# Antibody recognition of a putative quinol monooxygenase

The target is a putative quinol monooxygenase from Alphaproteobacteria.

Target sequence: MNANGENAGECEICLVARLVPKTGQAAALADAVLSIVDDVLQEDGCIAYIPHVAKGGTGGTGATGEVIMYEVWANQATLDAHAAGPNLGRLVIRFDELLAEPLQLEVLQRIG

Starting antibody Fv, numbered sequentially along each chain: VH: EVQLVESGGGLVQPGGSLRLSCAASGFTYILDVMSWVRQAPGKGLEWVSLILSGGLTYYADSVKGRFIISRDNSKNTLYLQMNSLRAEDTAVYYCARSEIFQPMDVWGQGTTVTVSS VL: DIQLTQSPSFLSASVGDRVTITCRASQGVSRLLAWYQQKPGKAPKLLIYGASYLQSGVPSRFSGSGSGTEFKLTISSLQPEDFATYYCQQYILGTPWTFGQGTRLEIK

Here is the predicted structure of the unmutated complex.
Amino acid sequence: MNANGENAGECEICLVARLVPKTGQAAALADAVLSIVDDVLQEDGCIAYIPHVAKGGTGGTGATGEVIMYEVWANQATLDAHAAGPNLGRLVIRFDELLAEPLQLEVLQRIG
Amino acid sequence: EVQLVESGGGLVQPGGSLRLSCAASGFTYILDVMSWVRQAPGKGLEWVSLILSGGLTYYADSVKGRFIISRDNSKNTLYLQMNSLRAEDTAVYYCARSEIFQPMDVWGQGTTVTVSS
Amino acid sequence: DIQLTQSPSFLSASVGDRVTITCRASQGVSRLLAWYQQKPGKAPKLLIYGASYLQSGVPSRFSGSGSGTEFKLTISSLQPEDFATYYCQQYILGTPWTFGQGTRLEIK
């Protein structure tokens, strides 16, 4: 079931993750994210894992340097495995060094 | 606001089984962590188990193979099936919620399990 | 499993005192360490996350520090309502979570 009736556990999960760097940590954050991208792309169920740097204006900080991840996972189970997995774990152990606030997630509905 | 309410505690004999429930209200999240934490009378906190939104689970060694955590996301309910109960499982059992990569920021009031003859 | 050991196990202090509680981990936990306060008959309350970040609604007299294997919770000016038991907890996802044994704080 999808489109208001589909089995959510079997549908692709599209999401955006926003990573807001501490003052002076924007470059280190981007480097840390890039260091895991190739490994994450090899994870089972990873369909897209695409880092972006916010150019400013409407972001959470109003400044450039936020990392915005666009992600697509085959289903909730593969997203769970990614979240608990060693590749993201290398980044998570640095969150308190690099991030000004907790990771922010937004689920997306594909329209095209 | 997120609220958690545990139920299903009671008196049970050693070797028996009991199922705890935790009703969650006030939220739905794509990726969160639900946990059971227990506290024996006069003792400290002991983490028991956790489950992610997609069903991935982890257990404390003291309960592995005897307890089964599960969740029904459509009902916003967390369960703990406790089998082969022992006297040392006597405790208040708390249900708790974490956002991903965060510690437990929302707790229920607890439900009491007593295992004795 | 990662063992957390708190010291002291028991502490008695006066209103206005500065108190410090230490948590030591058997393995490095980076900054994935939280502190909880628990009053008698109540559920635990999150005070500190990420070793040093204050949870919303927690008084600024509470602070946390440390990384790796050694962490501290500090109350800069003890208040009567701070009578409680305090627990540290590591929350590395992918392995079992663990608590310290607790520190009971009594106010003179």

All structures and binding effects here are computed estimates that await experimental confirmation.

## 1. Heavy-chain I30V + I100M

Heavy-chain I30, in CDR-H1, lies against target I13, Q76 and V107, and its backbone hydrogen-bonds to Q76. Heavy-chain I100, in CDR-H3, touches target A83. With I30V + I100M applied, predicted binding is enhanced, and this design becomes the parent.

The antibody settles into a different position. V30 keeps I13 and V107 but releases Q76, which now hydrogen-bonds to heavy-chain S53. M100 reaches target L79 as well as A83, and heavy-chain F101 trades target V92 for L105. Flexible methionine may fit this nonpolar patch better than branched isoleucine, although neither substitution can be credited separately.

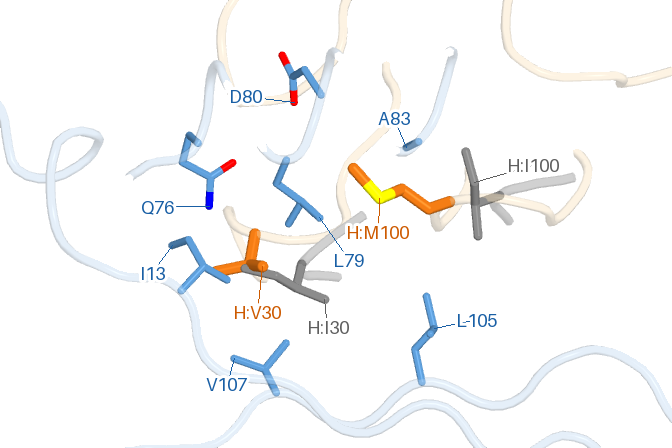
Heavy-chain I30V + I100M near target I13, Q76, L79, A83 and V107, with old side chains gray, new ones orange and target residues blue. Throughout, dashed lines are the polar contacts of just the one model drawn; the discussion ignores those that don't recur across predictions.

## 2. Light-chain L93Y

Light-chain L93, in CDR-L3, rests on target A83 and A84. Carrying L93Y, the antibody is predicted to bind worse than the parent, which is retained.

Tyrosine only grazes the two alanines. Their shallow helical surface probably accommodates an aliphatic chain more easily than a large, rigid ring.

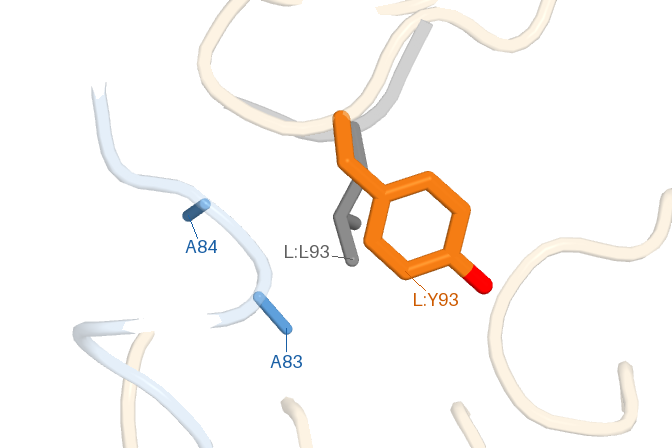
Light-chain L93Y beside target A83 and A84.

## 3. Light-chain S30Y

Light-chain S30, in CDR-L1, hydrogen-bonds to the target backbone at V92 and D96 and touches I93 and D96. S30Y may render the antibody less potent at binding than the parent, according to the prediction, and is dropped.

Tyrosine keeps only the I93 contact. Light-chain R31 gains a salt bridge to target D96, but this apparently does not compensate. Serine's short reach probably places its hydroxyl against the target backbone in a way tyrosine cannot copy.

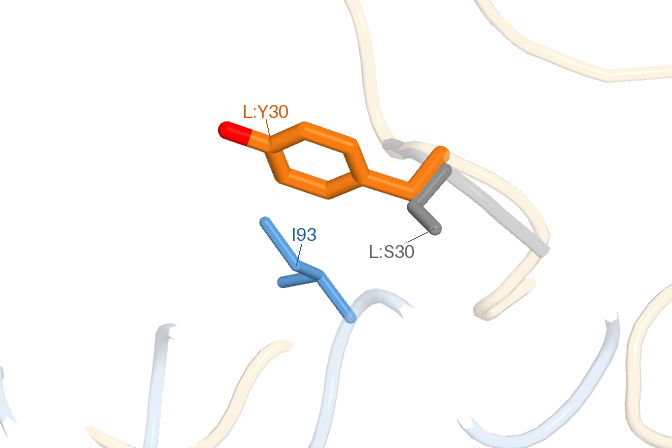
Light-chain S30Y near target I93, with the old binder overlaid on the new pose.

## 4. Light-chain L32F

Light-chain L32, also in CDR-L1, makes only marginal contact with target V92. L32F is computed to be favorable for binding and enters the parent.

Phenylalanine lies against both V92 and F95 of the target, and probably helps by covering hydrophobic surface that leucine leaves open. Light-chain S30 loses its hydrogen bond to V92, while light-chain R31 is no longer close to the like charge of target K22, which may also contribute.

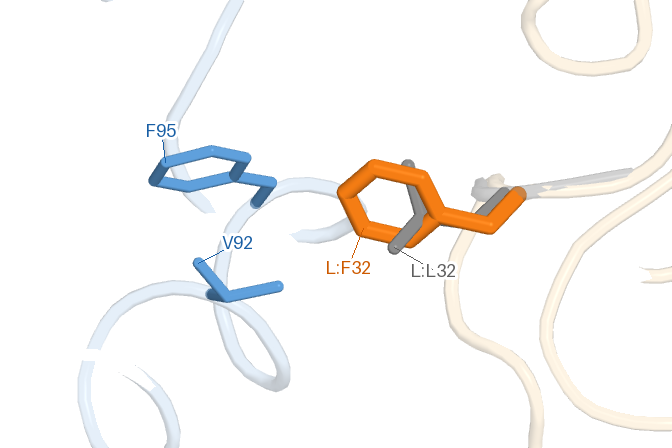
Light-chain L32F beside target V92 and F95.

## 5. Heavy-chain V30L + light-chain S30D

In the current parent, heavy-chain V30 touches target I13, Q76 and V107. Light-chain S30 contacts target I93 and D96 and hydrogen-bonds to the D96 backbone. Taken together, V30L + S30D appear to disfavor predicted binding strongly, and both are discarded.

L30 retains only V107. D30 hydrogen-bonds to the backbone of target F95 and D96 but leaves I93, and it brings a negative charge close to the acidic D96. Charge repulsion, a poorer leucine fit or both could account for the loss.

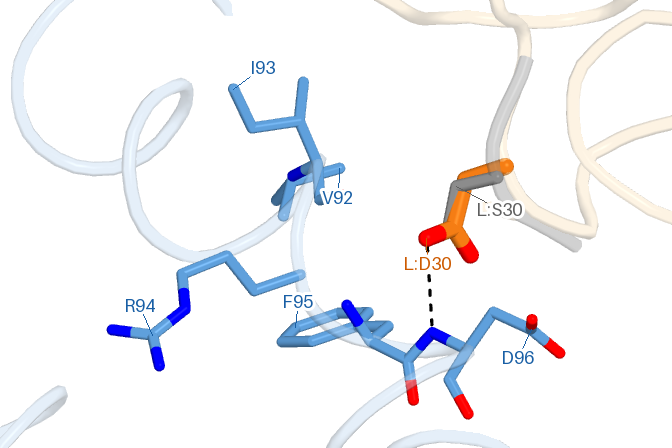
Light-chain S30D beside target residues V92 through D96.

## 6. Heavy-chain L56F + light-chain F32L

Heavy-chain L56, in CDR-H2, touches target D80 and forms a backbone hydrogen bond with it. Light-chain F32 covers target V92 and F95. With L56F + F32L applied, binding is expected to be reduced, so the parent stands.

F56 keeps the D80 interactions and adds target A81 and A84, whereas L32 again scarcely reaches V92. Given round 4, losing the light-chain ring is the likelier cause. The effect of L56F alone remains unknown.

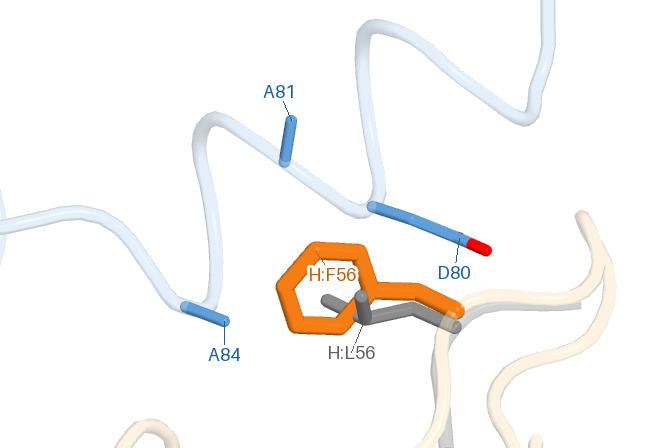
Heavy-chain L56F beside target D80, A81 and A84.

## 7. Heavy-chain L52F + Q102F

Heavy-chain L52, in CDR-H2, rests against target D80, while heavy-chain Q102, in CDR-H3, only brushes target P102 and L103. Carrying L52F + Q102F, the antibody is predicted to bind better and becomes the new parent.

F52 spans D80 and A84, and F102 sits against P102. Aromatic faces commonly pair well with proline rings and alanine methyl groups. The added packing seems to outweigh the loss of backbone hydrogen bonds from heavy-chain G55 and L56 to target D80, though each ring's share is unresolved.

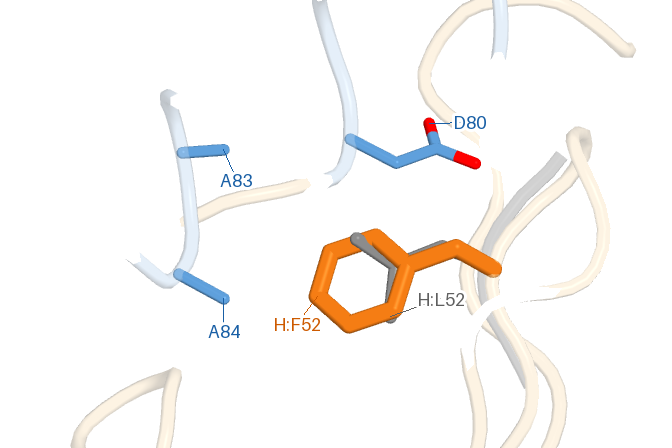
Heavy-chain L52F near target D80, A83 and A84.

## 8. Heavy-chain G54K

Heavy-chain G54, in CDR-H2, forms a backbone hydrogen bond to target D80. In the model, G54K renders the antibody far less potent at binding than the parent, and it is not kept.

Lysine preserves that bond and touches target Q76 and A77, but forms no salt bridge with D80. Across the interface, light-chain S30 loses a hydrogen bond to target I93, and light-chain L93 leaves target A83. A long, charged side chain may be hard to accommodate here, although the contacts do not fully explain so large a drop.

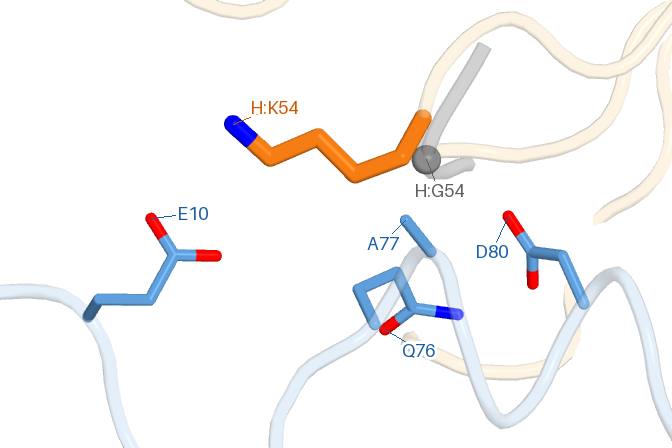
Heavy-chain G54K near target Q76, A77 and D80.

## 9. Heavy-chain F102W + light-chain R31S

Heavy-chain F102 lies on target P102, and light-chain R31 touches target D96. F102W + R31S is predicted to be roughly neutral for binding, leaving the parent unchanged.

Both new residues keep the same partners, and light-chain S30 gains a hydrogen bond to D96. Unless opposing effects cancel, the proline accepts either ring and the arginine's charge is dispensable.

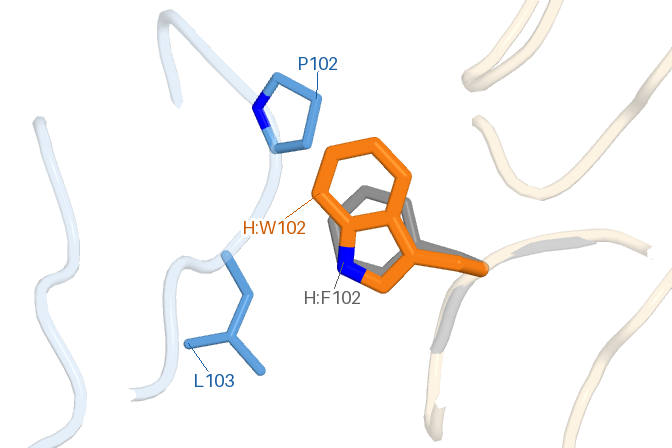
Heavy-chain F102W beside target P102 and L103.

## 10. Heavy-chain G54A + light-chain Y53F

Heavy-chain G54 supplies its backbone hydrogen bond to target D80. Light-chain Y53, in CDR-L2, touches target P102 and hydrogen-bonds to the backbone of A100. As a pair, G54A + Y53F appear about neutral for computed binding and are not adopted.

A54 keeps the D80 bond and touches target Q76 and A77. F53 loses the hydrogen bond but lies along target E101 and P102. Alanine meets the same residues as the lysine of round 8, suggesting that the difficulty there is length or charge rather than the loss of glycine itself.

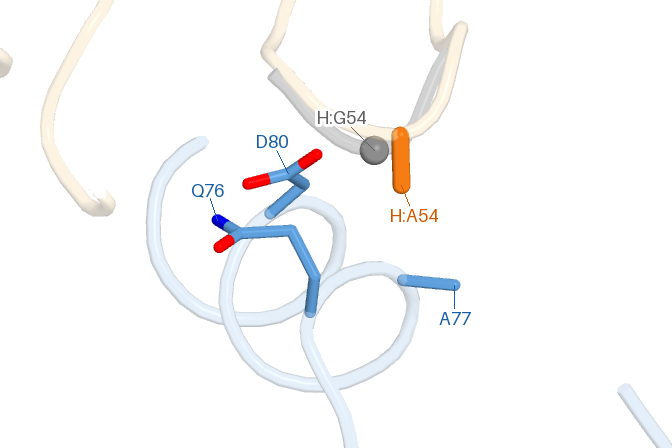
Heavy-chain G54A near target Q76, A77 and D80.

## 11. Heavy-chain S53N

Heavy-chain S53, in CDR-H2, sits against target Q76. With S53N applied, predicted binding is essentially maintained, and the parent keeps serine.

Asparagine holds the contact and adds a hydrogen bond to Q76. Such a bond may merely replace bonds that both amides would otherwise make with water.

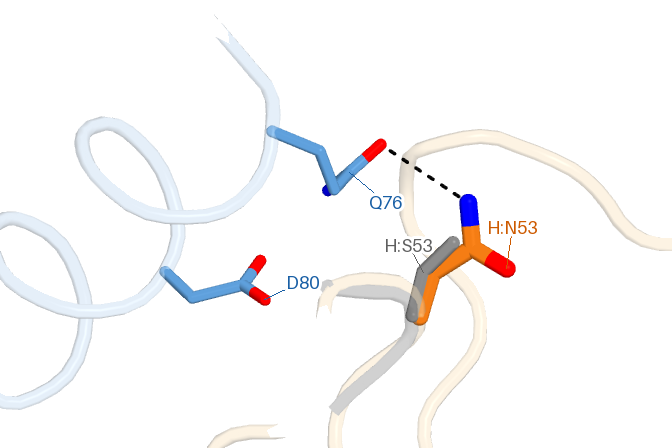
Heavy-chain S53N near target Q76 and D80.

## 12. Heavy-chain L31A + light-chain S30T

Heavy-chain L31, in CDR-H1, covers target L105 and V107 on a strand. Light-chain S30 touches target I93 and D96 and hydrogen-bonds to the backbone of both. Carrying L31A + S30T, the antibody is expected to bind much worse than the parent, and neither substitution is retained.

A31 hardly reaches the strand, and T30 keeps only a contact with I93, without the hydrogen bonds. Alanine is probably too short for its hydrophobic patch, while threonine's extra methyl may misalign the hydroxyl. Either loss could dominate.

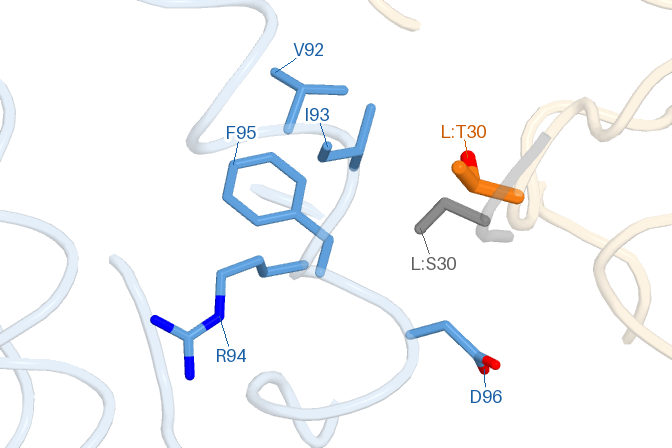
Light-chain S30T beside target residues V92 through D96.

## 13. Heavy-chain F101R + light-chain S30D

Heavy-chain F101, in CDR-H3, nestles among target A83, L88, L103 and L105, while light-chain S30 holds target I93 and D96. F101R + S30D is predicted to leave the antibody far less potent at binding, so the parent stays.

The antibody moves on the target. R101 merely skims target V92, and D30 finds no lasting partner. A charged guanidinium group is probably ill suited to the nonpolar site between helix and strand. However, S30D also features in the large loss of round 5, so arginine cannot be assigned the whole effect.

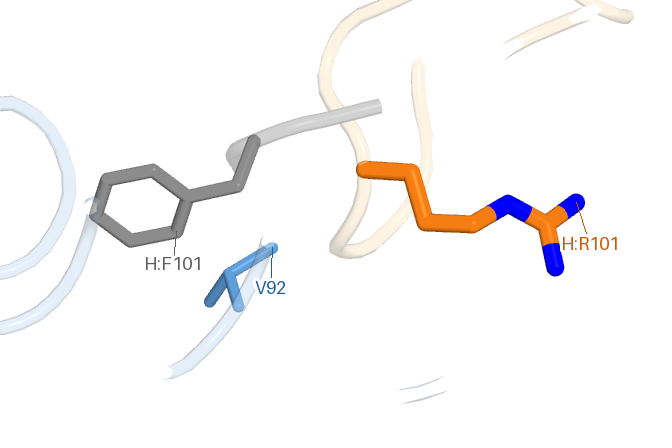
Heavy-chain F101R near target V92, with the old binder overlaid on the new pose.

## 14. Light-chain L93M

Light-chain L93 now touches only target A83. L93M is computed to be approximately neutral for binding and is not carried forward.

Methionine makes only glancing contact with A83 and A84, as tyrosine does in round 2. The contacts therefore do not explain their different outcomes, though a flexible chain may be easier to accommodate than a ring.

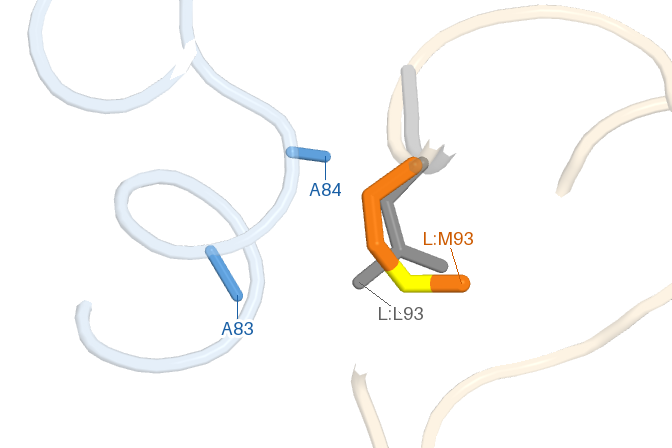
Light-chain L93M beside target A83 and A84.

## 15. Light-chain G94K

Light-chain G94, in CDR-L3, lies just within reach of target A84. Taken on its own, G94K appears to disfavor predicted binding and is set aside.

Lysine only brushes target A84, G85 and G89, none of which offers a negative charge. Heavy-chain F52 loses target A84 and light-chain L93 loses A83, suggesting that the substitution disturbs neighboring packing without supplying a useful interaction.

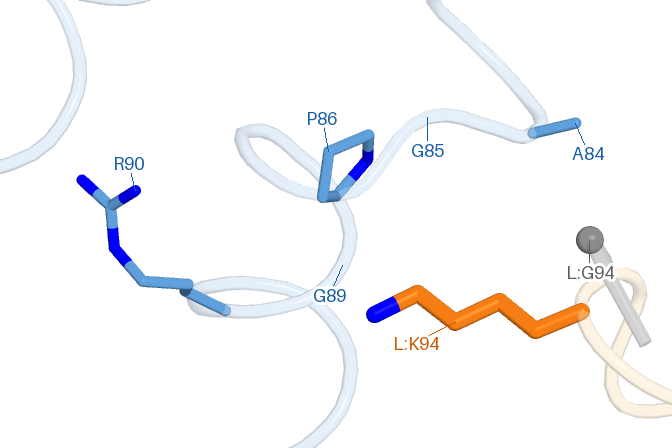
Light-chain G94K near target A84, G85, P86, G89 and R90.

## The resulting design

The best design is the parent established in round 7, combining heavy-chain I30V + L52F + I100M + Q102F with light-chain L32F. Its predicted binding is far better than that of the starting antibody, and its interface is modelled with confidence.

Final sequence: VH: EVQLVESGGGLVQPGGSLRLSCAASGFTYVLDVMSWVRQAPGKGLEWVSLIFSGGLTYYADSVKGRFIISRDNSKNTLYLQMNSLRAEDTAVYYCARSEMFFPMDVWGQGTTVTVSS VL: DIQLTQSPSFLSASVGDRVTITCRASQGVSRFLAWYQQKPGKAPKLLIYGASYLQSGVPSRFSGSGSGTEFKLTISSLQPEDFATYYCQQYILGTPWTFGQGTRLEIK

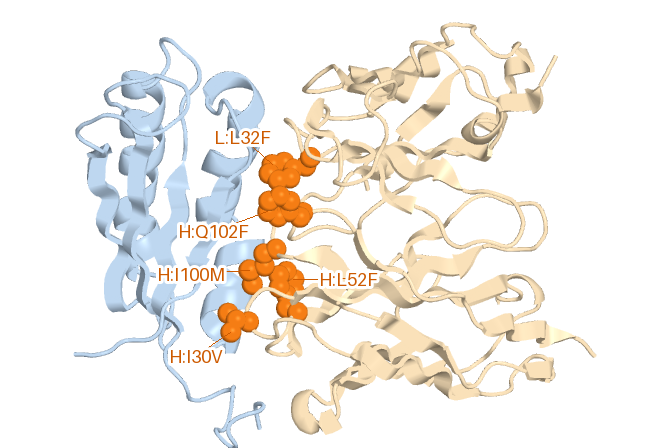
The final complex, with the target pale blue, the binder pale orange and side chains that differ from the start as orange spheres.

## What the target asks of a binder

The predictions favor hydrophobic coverage of the target's helices and adjoining strands. Heavy-chain F101 sits among target A83, L88, L103 and L105, with heavy-chain V30 and L31 covering I13, L105 and V107, and heavy-chain M100 meeting D80 and A83. The clearest individual gain comes from phenylalanine at light-chain 32, against target V92 and F95. Aromatic rings at heavy-chain 52 and 102, facing target D80/A84 and P102 respectively, are favored as a pair.

Polar contacts appear to need small residues. Serine is preferred at light-chain 30, where it bonds to the target backbone, and every design replacing it fares worse. Heavy-chain 54 keeps its backbone bond to target D80 with glycine or alanine.

The predictions argue against lysine at heavy-chain 54 or light-chain 94, and against tyrosine at light-chain 30 or 93. On evidence from paired substitutions only, they also discourage shortening heavy-chain L31, putting a charge at heavy-chain 101 and placing an acid beside target D96.